# Minibinder design against a Bacteroidota DUF2383 protein

Target, a DUF2383 domain-containing protein from Bacteroidota (possibly a single domain of it): METNENLIEVLNDLIRINNDRVDGYEKALSEVEDIDLDLRGIFQKMANESRENINELSAEVRNMGGEVATGTTTSGKIYRVWMDIKATFTGHDRTSVLESCEYGEDAAQEAYDDALATDADLPVDIRQLIANQKAGLLESHNLIKKYRDLHQAVN

Starting binder, 88 residues: PPGWSEEDRRAAAEFERLLARAERLARRPGPAAQRALFEALVAMLRVAEAARGRNFDPHRYFMRLFRRFLRRHPGFDEDGFIDFLRRQ

Here is the predicted structure of the unmutated complex.
Amino acid sequence: METNENLIEVLNDLIRINNDRVDGYEKALSEVEDIDLDLRGIFQKMANESRENINELSAEVRNMGGEVATGTTTSGKIYRVWMDIKATFTGHDRTSVLESCEYGEDAAQEAYDDALATDADLPVDIRQLIANQKAGLLESHNLIKKYRDLHQAVN
Amino acid sequence: PPGWSEEDRRAAAEFERLLARAERLARRPGPAAQRALFEALVAMLRVAEAARGRNFDPHRYFMRLFRRFLRRHPGFDEDGFIDFLRRQ
């Protein structure tokens, strides 16, 4: 019983971080111009990846009799508020949008590392699910980092 | 850490100092302590805005410290802090 509660909380932490990714990439889509088709395609793909991750994690939470988290992380919410305050003065350029995306990707990798390092006993199938999602997110992280680096080099 | 400039190290030290202050204030009751806590957190954000490192990303550093702070203080008044930020 206590083991299931700890496991449910581990999974819900990952649901919250994936909700942050969805919100972050939807925000990024609203901030880039319609003609930036490469970036818009990437952002949509990243948001959809997180939606799929949420669906898989939610199924496991429900299978354990838990309540699925519906919100984001406090830190992600505060970060987005702060970035909106800054954008009132600086605007939204492509480089700053990509830097914000990279922050979100770093936060997601940390959350998945924390989940895999948990003291809670993870069943083998749950550990594999988390590891598989982390691997997919790492590919996304590396792609965002490449685009950030390319835009900085071009100046 | 390797590749950090003296400016990067100074910013990181200021973050840790402000975090330590925030940790102490989070344990104190009352609206004065909460306001001082919010001011310390905004000061950390302003350090992040002022620092411009090549191998040091001050926003990521702040957010890593802030995530750790939030984990240690689950009673943190999120809505109050968002309201405070919007009035800055």

The target site is helical. One stretch presents Thr74, Ser75 and Lys77, then the largely hydrophobic Ile78, Tyr79, Val81 and Trp82, and then Lys86. Nearby, Tyr103 and Ala107 lie among acidic residues, including Asp106 and Glu110.

All structures and mutation effects here are computed predictions, not measurements. Each design mutates the baseline, meaning the best binder so far, and is compared with it.

## 1. L45M

Leu45, on binder helix 2, packs against the target's Trp82. Methionine is predicted to be very damaging, and no reliable binding mode emerges. A flexible, unbranched chain may fit the indole ring less snugly.

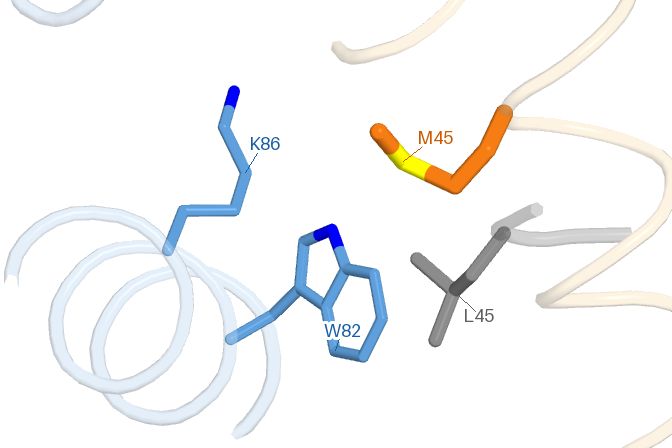
L45M overlaid on the baseline pose by target Trp82 and Lys86, with the old side chain gray, the new orange and target residues blue. The close-ups each come from a single predicted structure, whose polar contacts are dashed; the description keeps to bonds found in a majority of the models.

## 2. F81L

On binder helix 4, Phe81 rests against the target's Ile78. With leucine, the design is less likely to bind, by the model, and its placement becomes uncertain. The smaller side chain probably covers Ile78 less well.

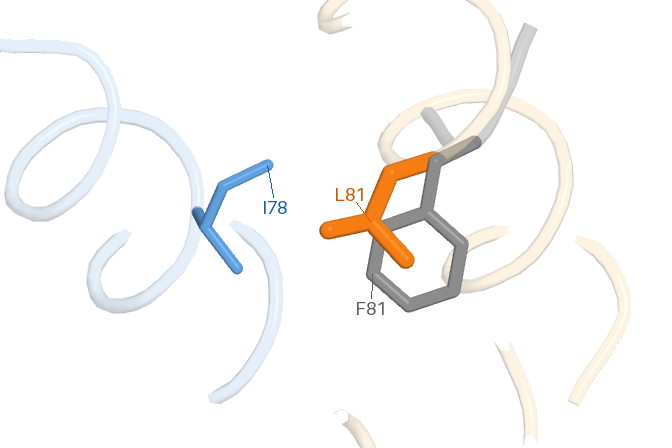
F81L beside target Ile78.

## 3. R86E

Arg86, also on binder helix 4, only grazes the target's Val81 and Ile85. Glutamate is predicted to impair binding, leaving no dependable pose. Such light contacts do not explain the loss.

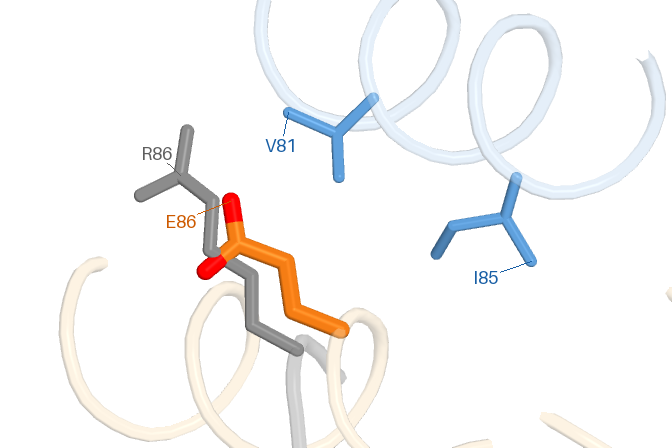
R86E near target Val81 and Ile85.

## 4. E78K

Glu78, on binder helix 4, packs against and hydrogen-bonds to target Thr74 and forms a salt bridge with Lys77. With lysine, the modelled interface deteriorates sharply and the binder cannot be placed reliably. A long, positive side chain beside Lys77 plausibly brings repulsion and crowding.

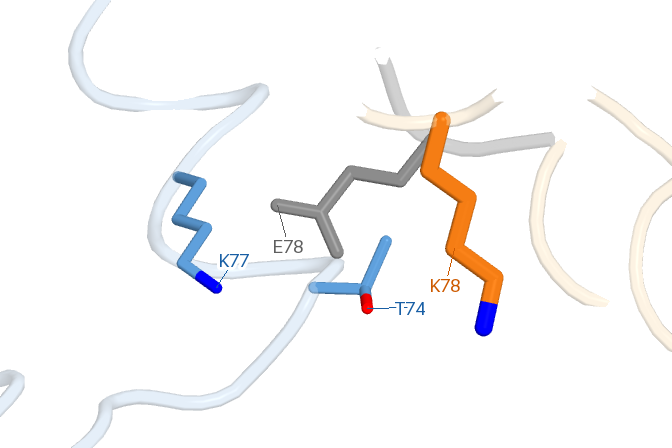
E78K with target Thr74 and Lys77.

## 5. R60K

Arg60, on binder helix 3, lies against the target's Asp106 in a salt bridge. Lysine is predicted to be tolerated, with no clear gain, so the baseline stays. It pairs with both Asp106 and Glu102, suggesting that charge matters more here than shape.

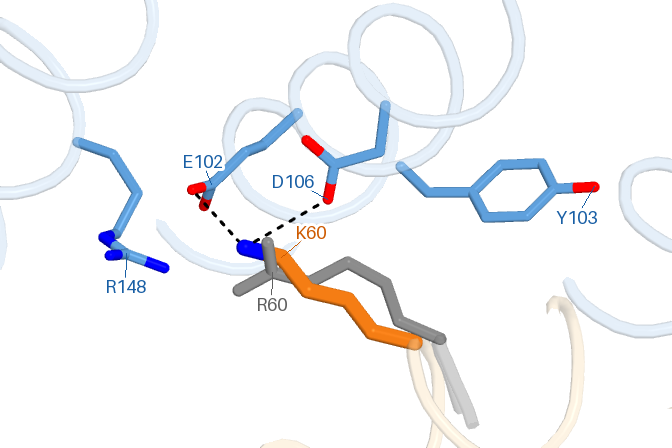
R60K among target Glu102, Tyr103, Asp106 and Arg148.

## 6. R60D

The same Arg60, partner of target Asp106, becomes aspartate. This is predicted to diminish binding greatly, and no convincing complex forms. The negative charge is probably repelled by the acidic patch that arginine and lysine both complement.

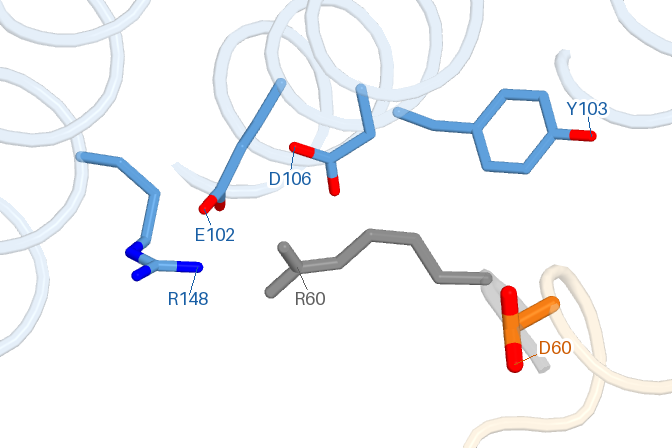
R60D among target Glu102, Tyr103, Asp106 and Arg148.

## 7. L85F

Leu85, on binder helix 4, packs against the target's Val81 and Trp82. Phenylalanine makes the design far less likely to bind, by the model, with no settled pose. The rigid ring may be too large for this space.

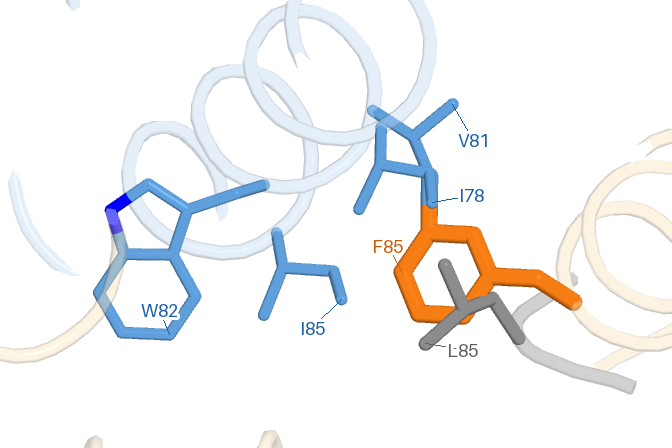
L85F by target Ile78, Val81, Trp82 and Ile85.

## 8. E78W

Tryptophan replaces the binder's Glu78, which engages target Thr74 and Lys77. The mutation is predicted to be severely damaging, and the docking becomes unreliable. A bulky indole may crowd this polar end of the site.

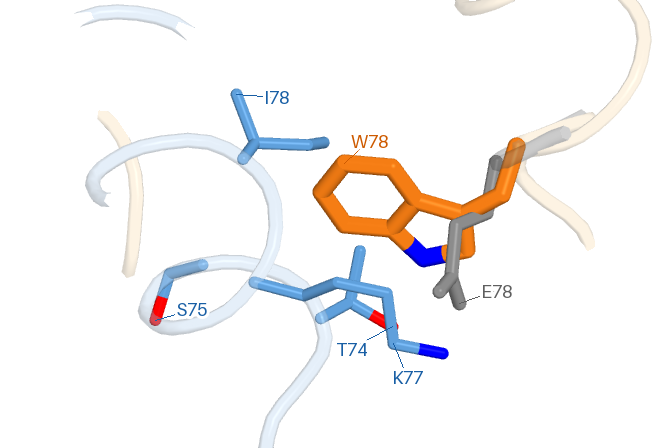
E78W overlaid on the baseline pose by target Thr74, Ser75, Lys77 and Ile78.

## 9. R86M

The binder's Arg86, in faint contact with target Val81 and Ile85, becomes methionine. The modelled interface deteriorates and the pose is uncertain. Since neutral and acidic replacements both fare poorly, the positive charge may help, perhaps because the target is acidic overall.

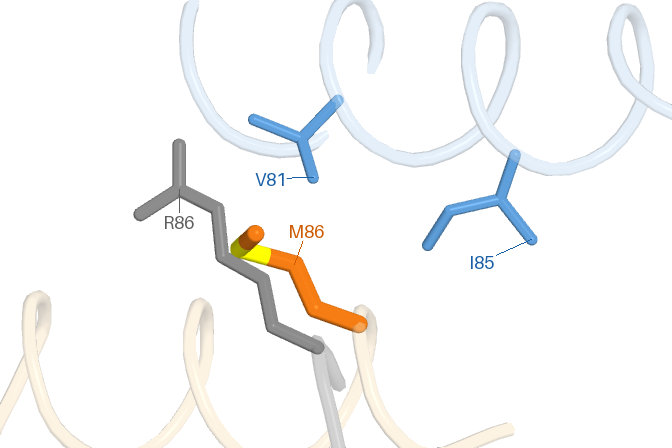
R86M near target Val81 and Ile85.

## 10. F66M

Phe66, on binder helix 3, packs against the target's Ser75 and Ile78. Methionine is predicted to diminish binding. It makes no consistent target contact, although binder Arg52 gains a salt bridge to target Glu99. The ring seems to supply packing that a slimmer chain cannot.

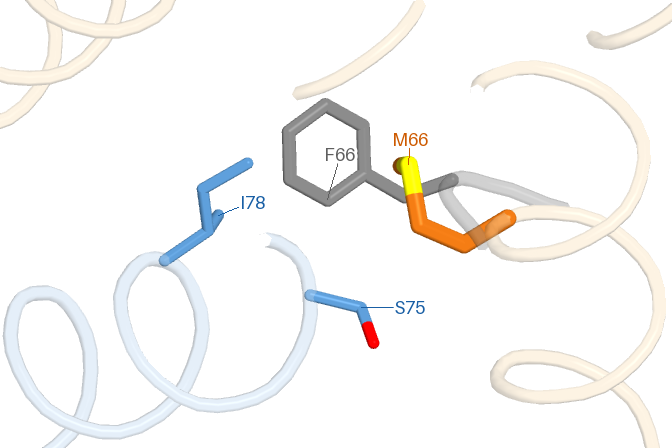
F66M by target Ser75 and Ile78.

## 11. F66Y

Tyrosine adds a hydroxyl to the binder's Phe66, which lies on target Ser75 and Ile78. This is predicted to impair binding severely, with no trustworthy pose. The hydroxyl may lack room or a hydrogen-bond partner, so aromaticity alone seems insufficient.

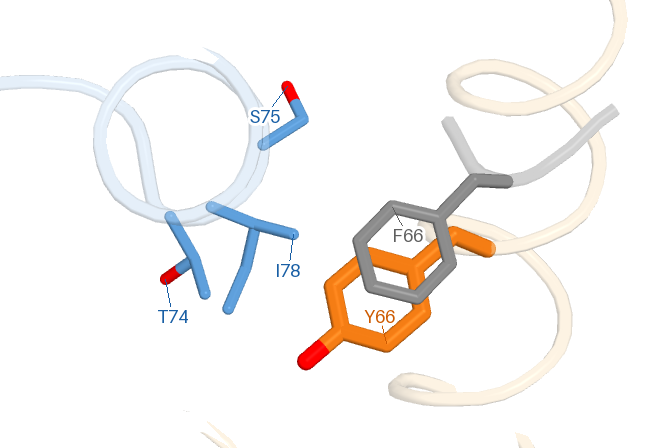
F66Y by target Thr74, Ser75 and Ile78.

## 12. E78G

Glycine removes the binder's Glu78 side chain, the partner of target Thr74 and Lys77. The mutation is predicted to be tolerated, about level with the baseline, which is kept. Gly78 just brushes Thr74, while binder Arg60 gains packing on target Glu102 and binder Met63 leaves Ser75. The salt bridge therefore looks dispensable, and lysine and tryptophan probably suffer from what they add.

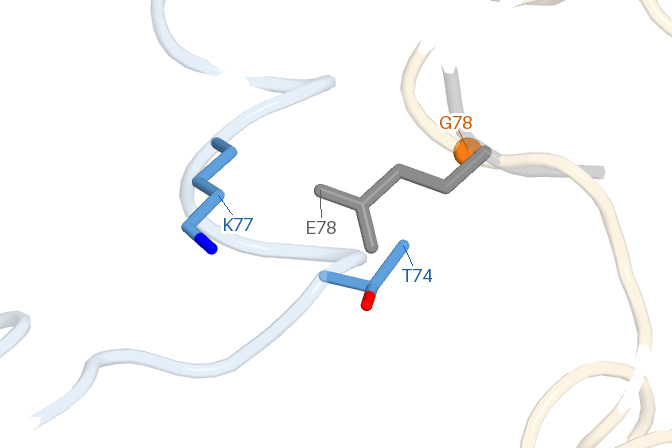
E78G with target Thr74 and Lys77.

## 13. M63F

Met63, on binder helix 3, touches the target's Ser75, Tyr79 and Tyr103. Phenylalanine is predicted to boost binding greatly, and this design becomes the baseline. Phe63 packs against Tyr79, Trp82 and Tyr103, an aromatic cluster that probably suits a flat ring better than a flexible chain. Binder Asp57 also gains a salt bridge to target Arg148, and binder Arg60 shifts its packing from Asp106 to Glu102.

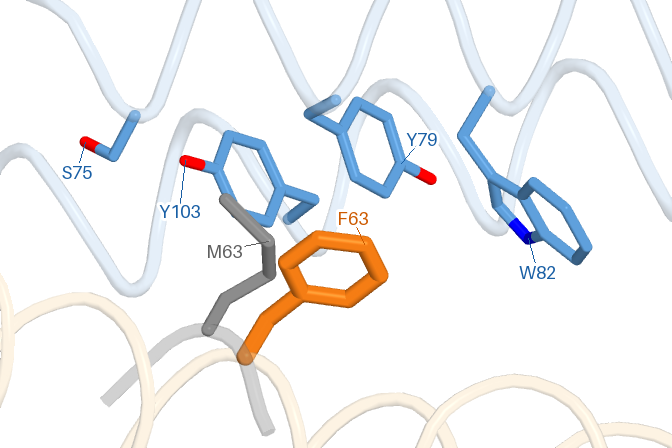
M63F among target Ser75, Tyr79, Trp82 and Tyr103.

## 14. L70F

Leu70, on binder helix 3, rests on the target's Thr74 and Ser75. With phenylalanine, the modelled interface deteriorates badly and no clear binding mode remains. These small residues may bring the target helix too close to admit a ring.

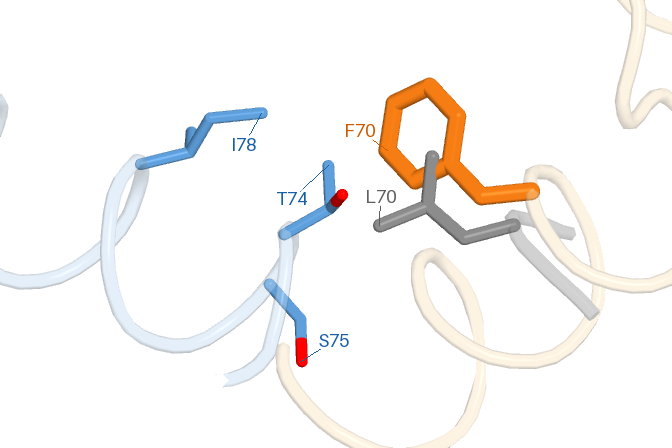
L70F overlaid on the baseline pose by target Thr74, Ser75 and Ile78.

## 15. H59Q

His59, on binder helix 3, only skims the target's Trp82 and Lys86. Glutamine is predicted to leave binding about the same and is not carried forward. Gln59 hydrogen-bonds to Lys86, but binder Glu49 loses its hydrogen bond to Trp82 and binder Leu85 its packing there, so the changes may cancel.

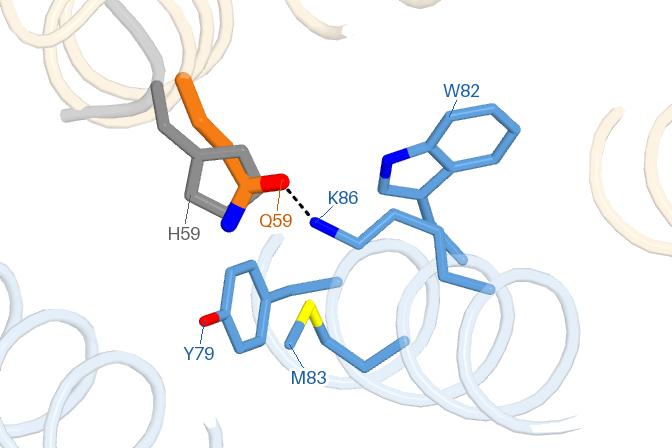
H59Q near target Tyr79, Trp82, Met83 and Lys86.

## 16. F63L

Leucine replaces the binder's Phe63, which packs against target Tyr79, Trp82 and Tyr103. The design is less likely to bind, by the model. The binder shifts, Leu63 touches only Tyr103 and Ala107, and binder Asp57 loses its salt bridge to target Arg148. Like methionine, leucine appears to fill the aromatic cluster less well than a ring.

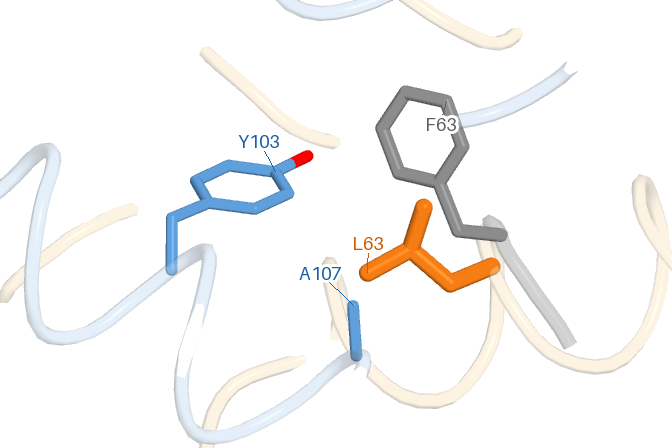
F63L by target Tyr103 and Ala107, with the old binder overlaid on the new pose.

## 17. R67F

Arg67, on binder helix 3, packs against the target's Ser75 and Ala107 and forms a salt bridge with Glu110. Phenylalanine is predicted to impair binding. The ring touches Ser75, Tyr79 and Tyr103, but the binder moves and its Glu49 leaves target Trp82. The new packing apparently cannot offset the shift and the lost charge pair.

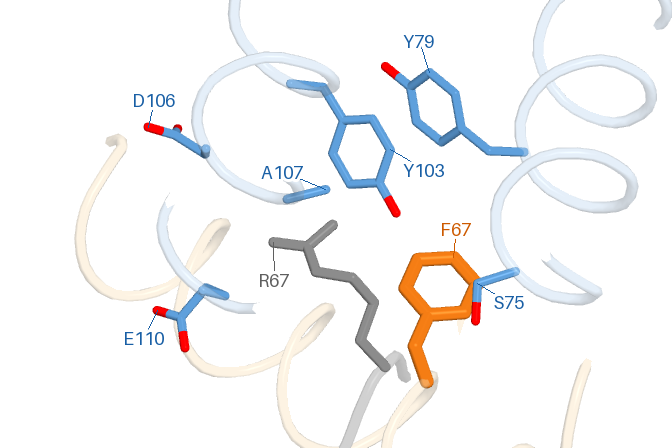
R67F among target Ser75, Tyr79, Tyr103, Asp106, Ala107 and Glu110.

## 18. F56H

Phe56, on binder helix 3, has no persistent contact with the target. Histidine is predicted to be highly advantageous and is adopted. His56 packs against target Glu99, Glu102 and Arg148 and hydrogen-bonds to the latter two. Imidazole can both donate and accept hydrogen bonds, which probably suits this mixed-charge patch. Binder Asp57 also escapes a like-charge encounter with Glu102, though binder Glu49 loses contact with target Trp82.

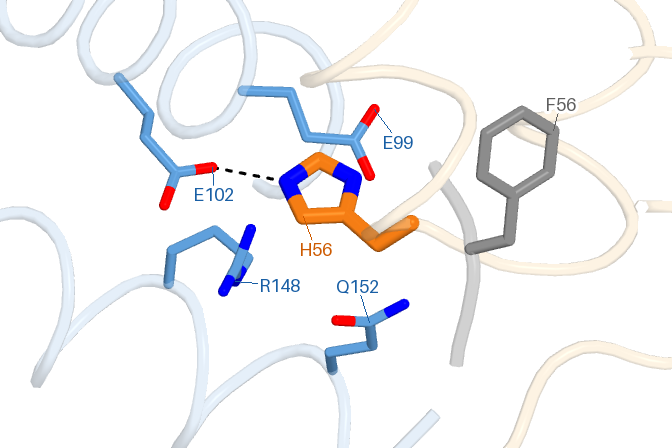
F56H by target Glu99, Glu102, Arg148 and Gln152, with the old binder overlaid on the new pose.

## The final design

The best design carries M63F and F56H. Its interface is confidently modelled, and it is predicted to bind far better than the starting binder.

Final sequence: PPGWSEEDRRAAAEFERLLARAERLARRPGPAAQRALFEALVAMLRVAEAARGRNHDPHRYFFRLFRRFLRRHPGFDEDGFIDFLRRQ

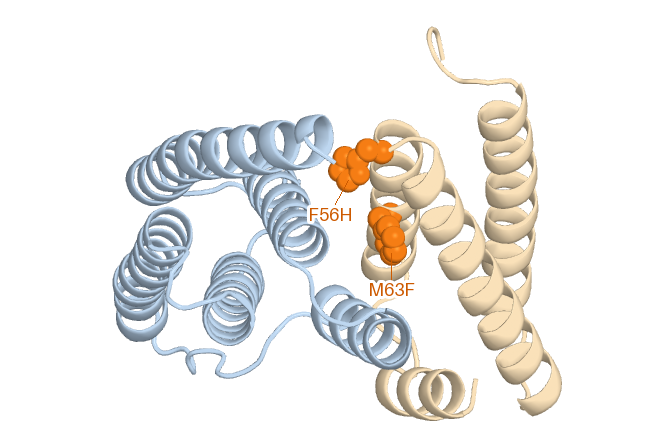
The final complex, with the target pale blue, the binder pale orange and the mutated side chains as orange spheres.

## What the target wants

The predictions favor a closely fitted hydrophobic center. In the final design, binder Phe63 meets target Tyr79 and Tyr103, and binder Phe66 and Phe81 cover Ile78. Leucines suit binder positions 45 and 85, against target Trp82, and position 70, against Thr74, Ser75 and Ile78.

Around this center, they favor polar complements: binder His56 between target Glu102 and Arg148, arginine or lysine at binder position 60 for Glu102 and Asp106, and binder Arg67 for Glu110. Arginine is also preferred at binder position 86, for less clear reasons, while position 78 accepts glutamate or glycine and position 59 histidine or glutamine.

On the binder, the predictions argue against an acid at 60, lysine or tryptophan at 78, phenylalanine at 67, 70 or 85, methionine at 45, tyrosine at 66, and slimmer replacements for the phenylalanines at 63, 66 and 81.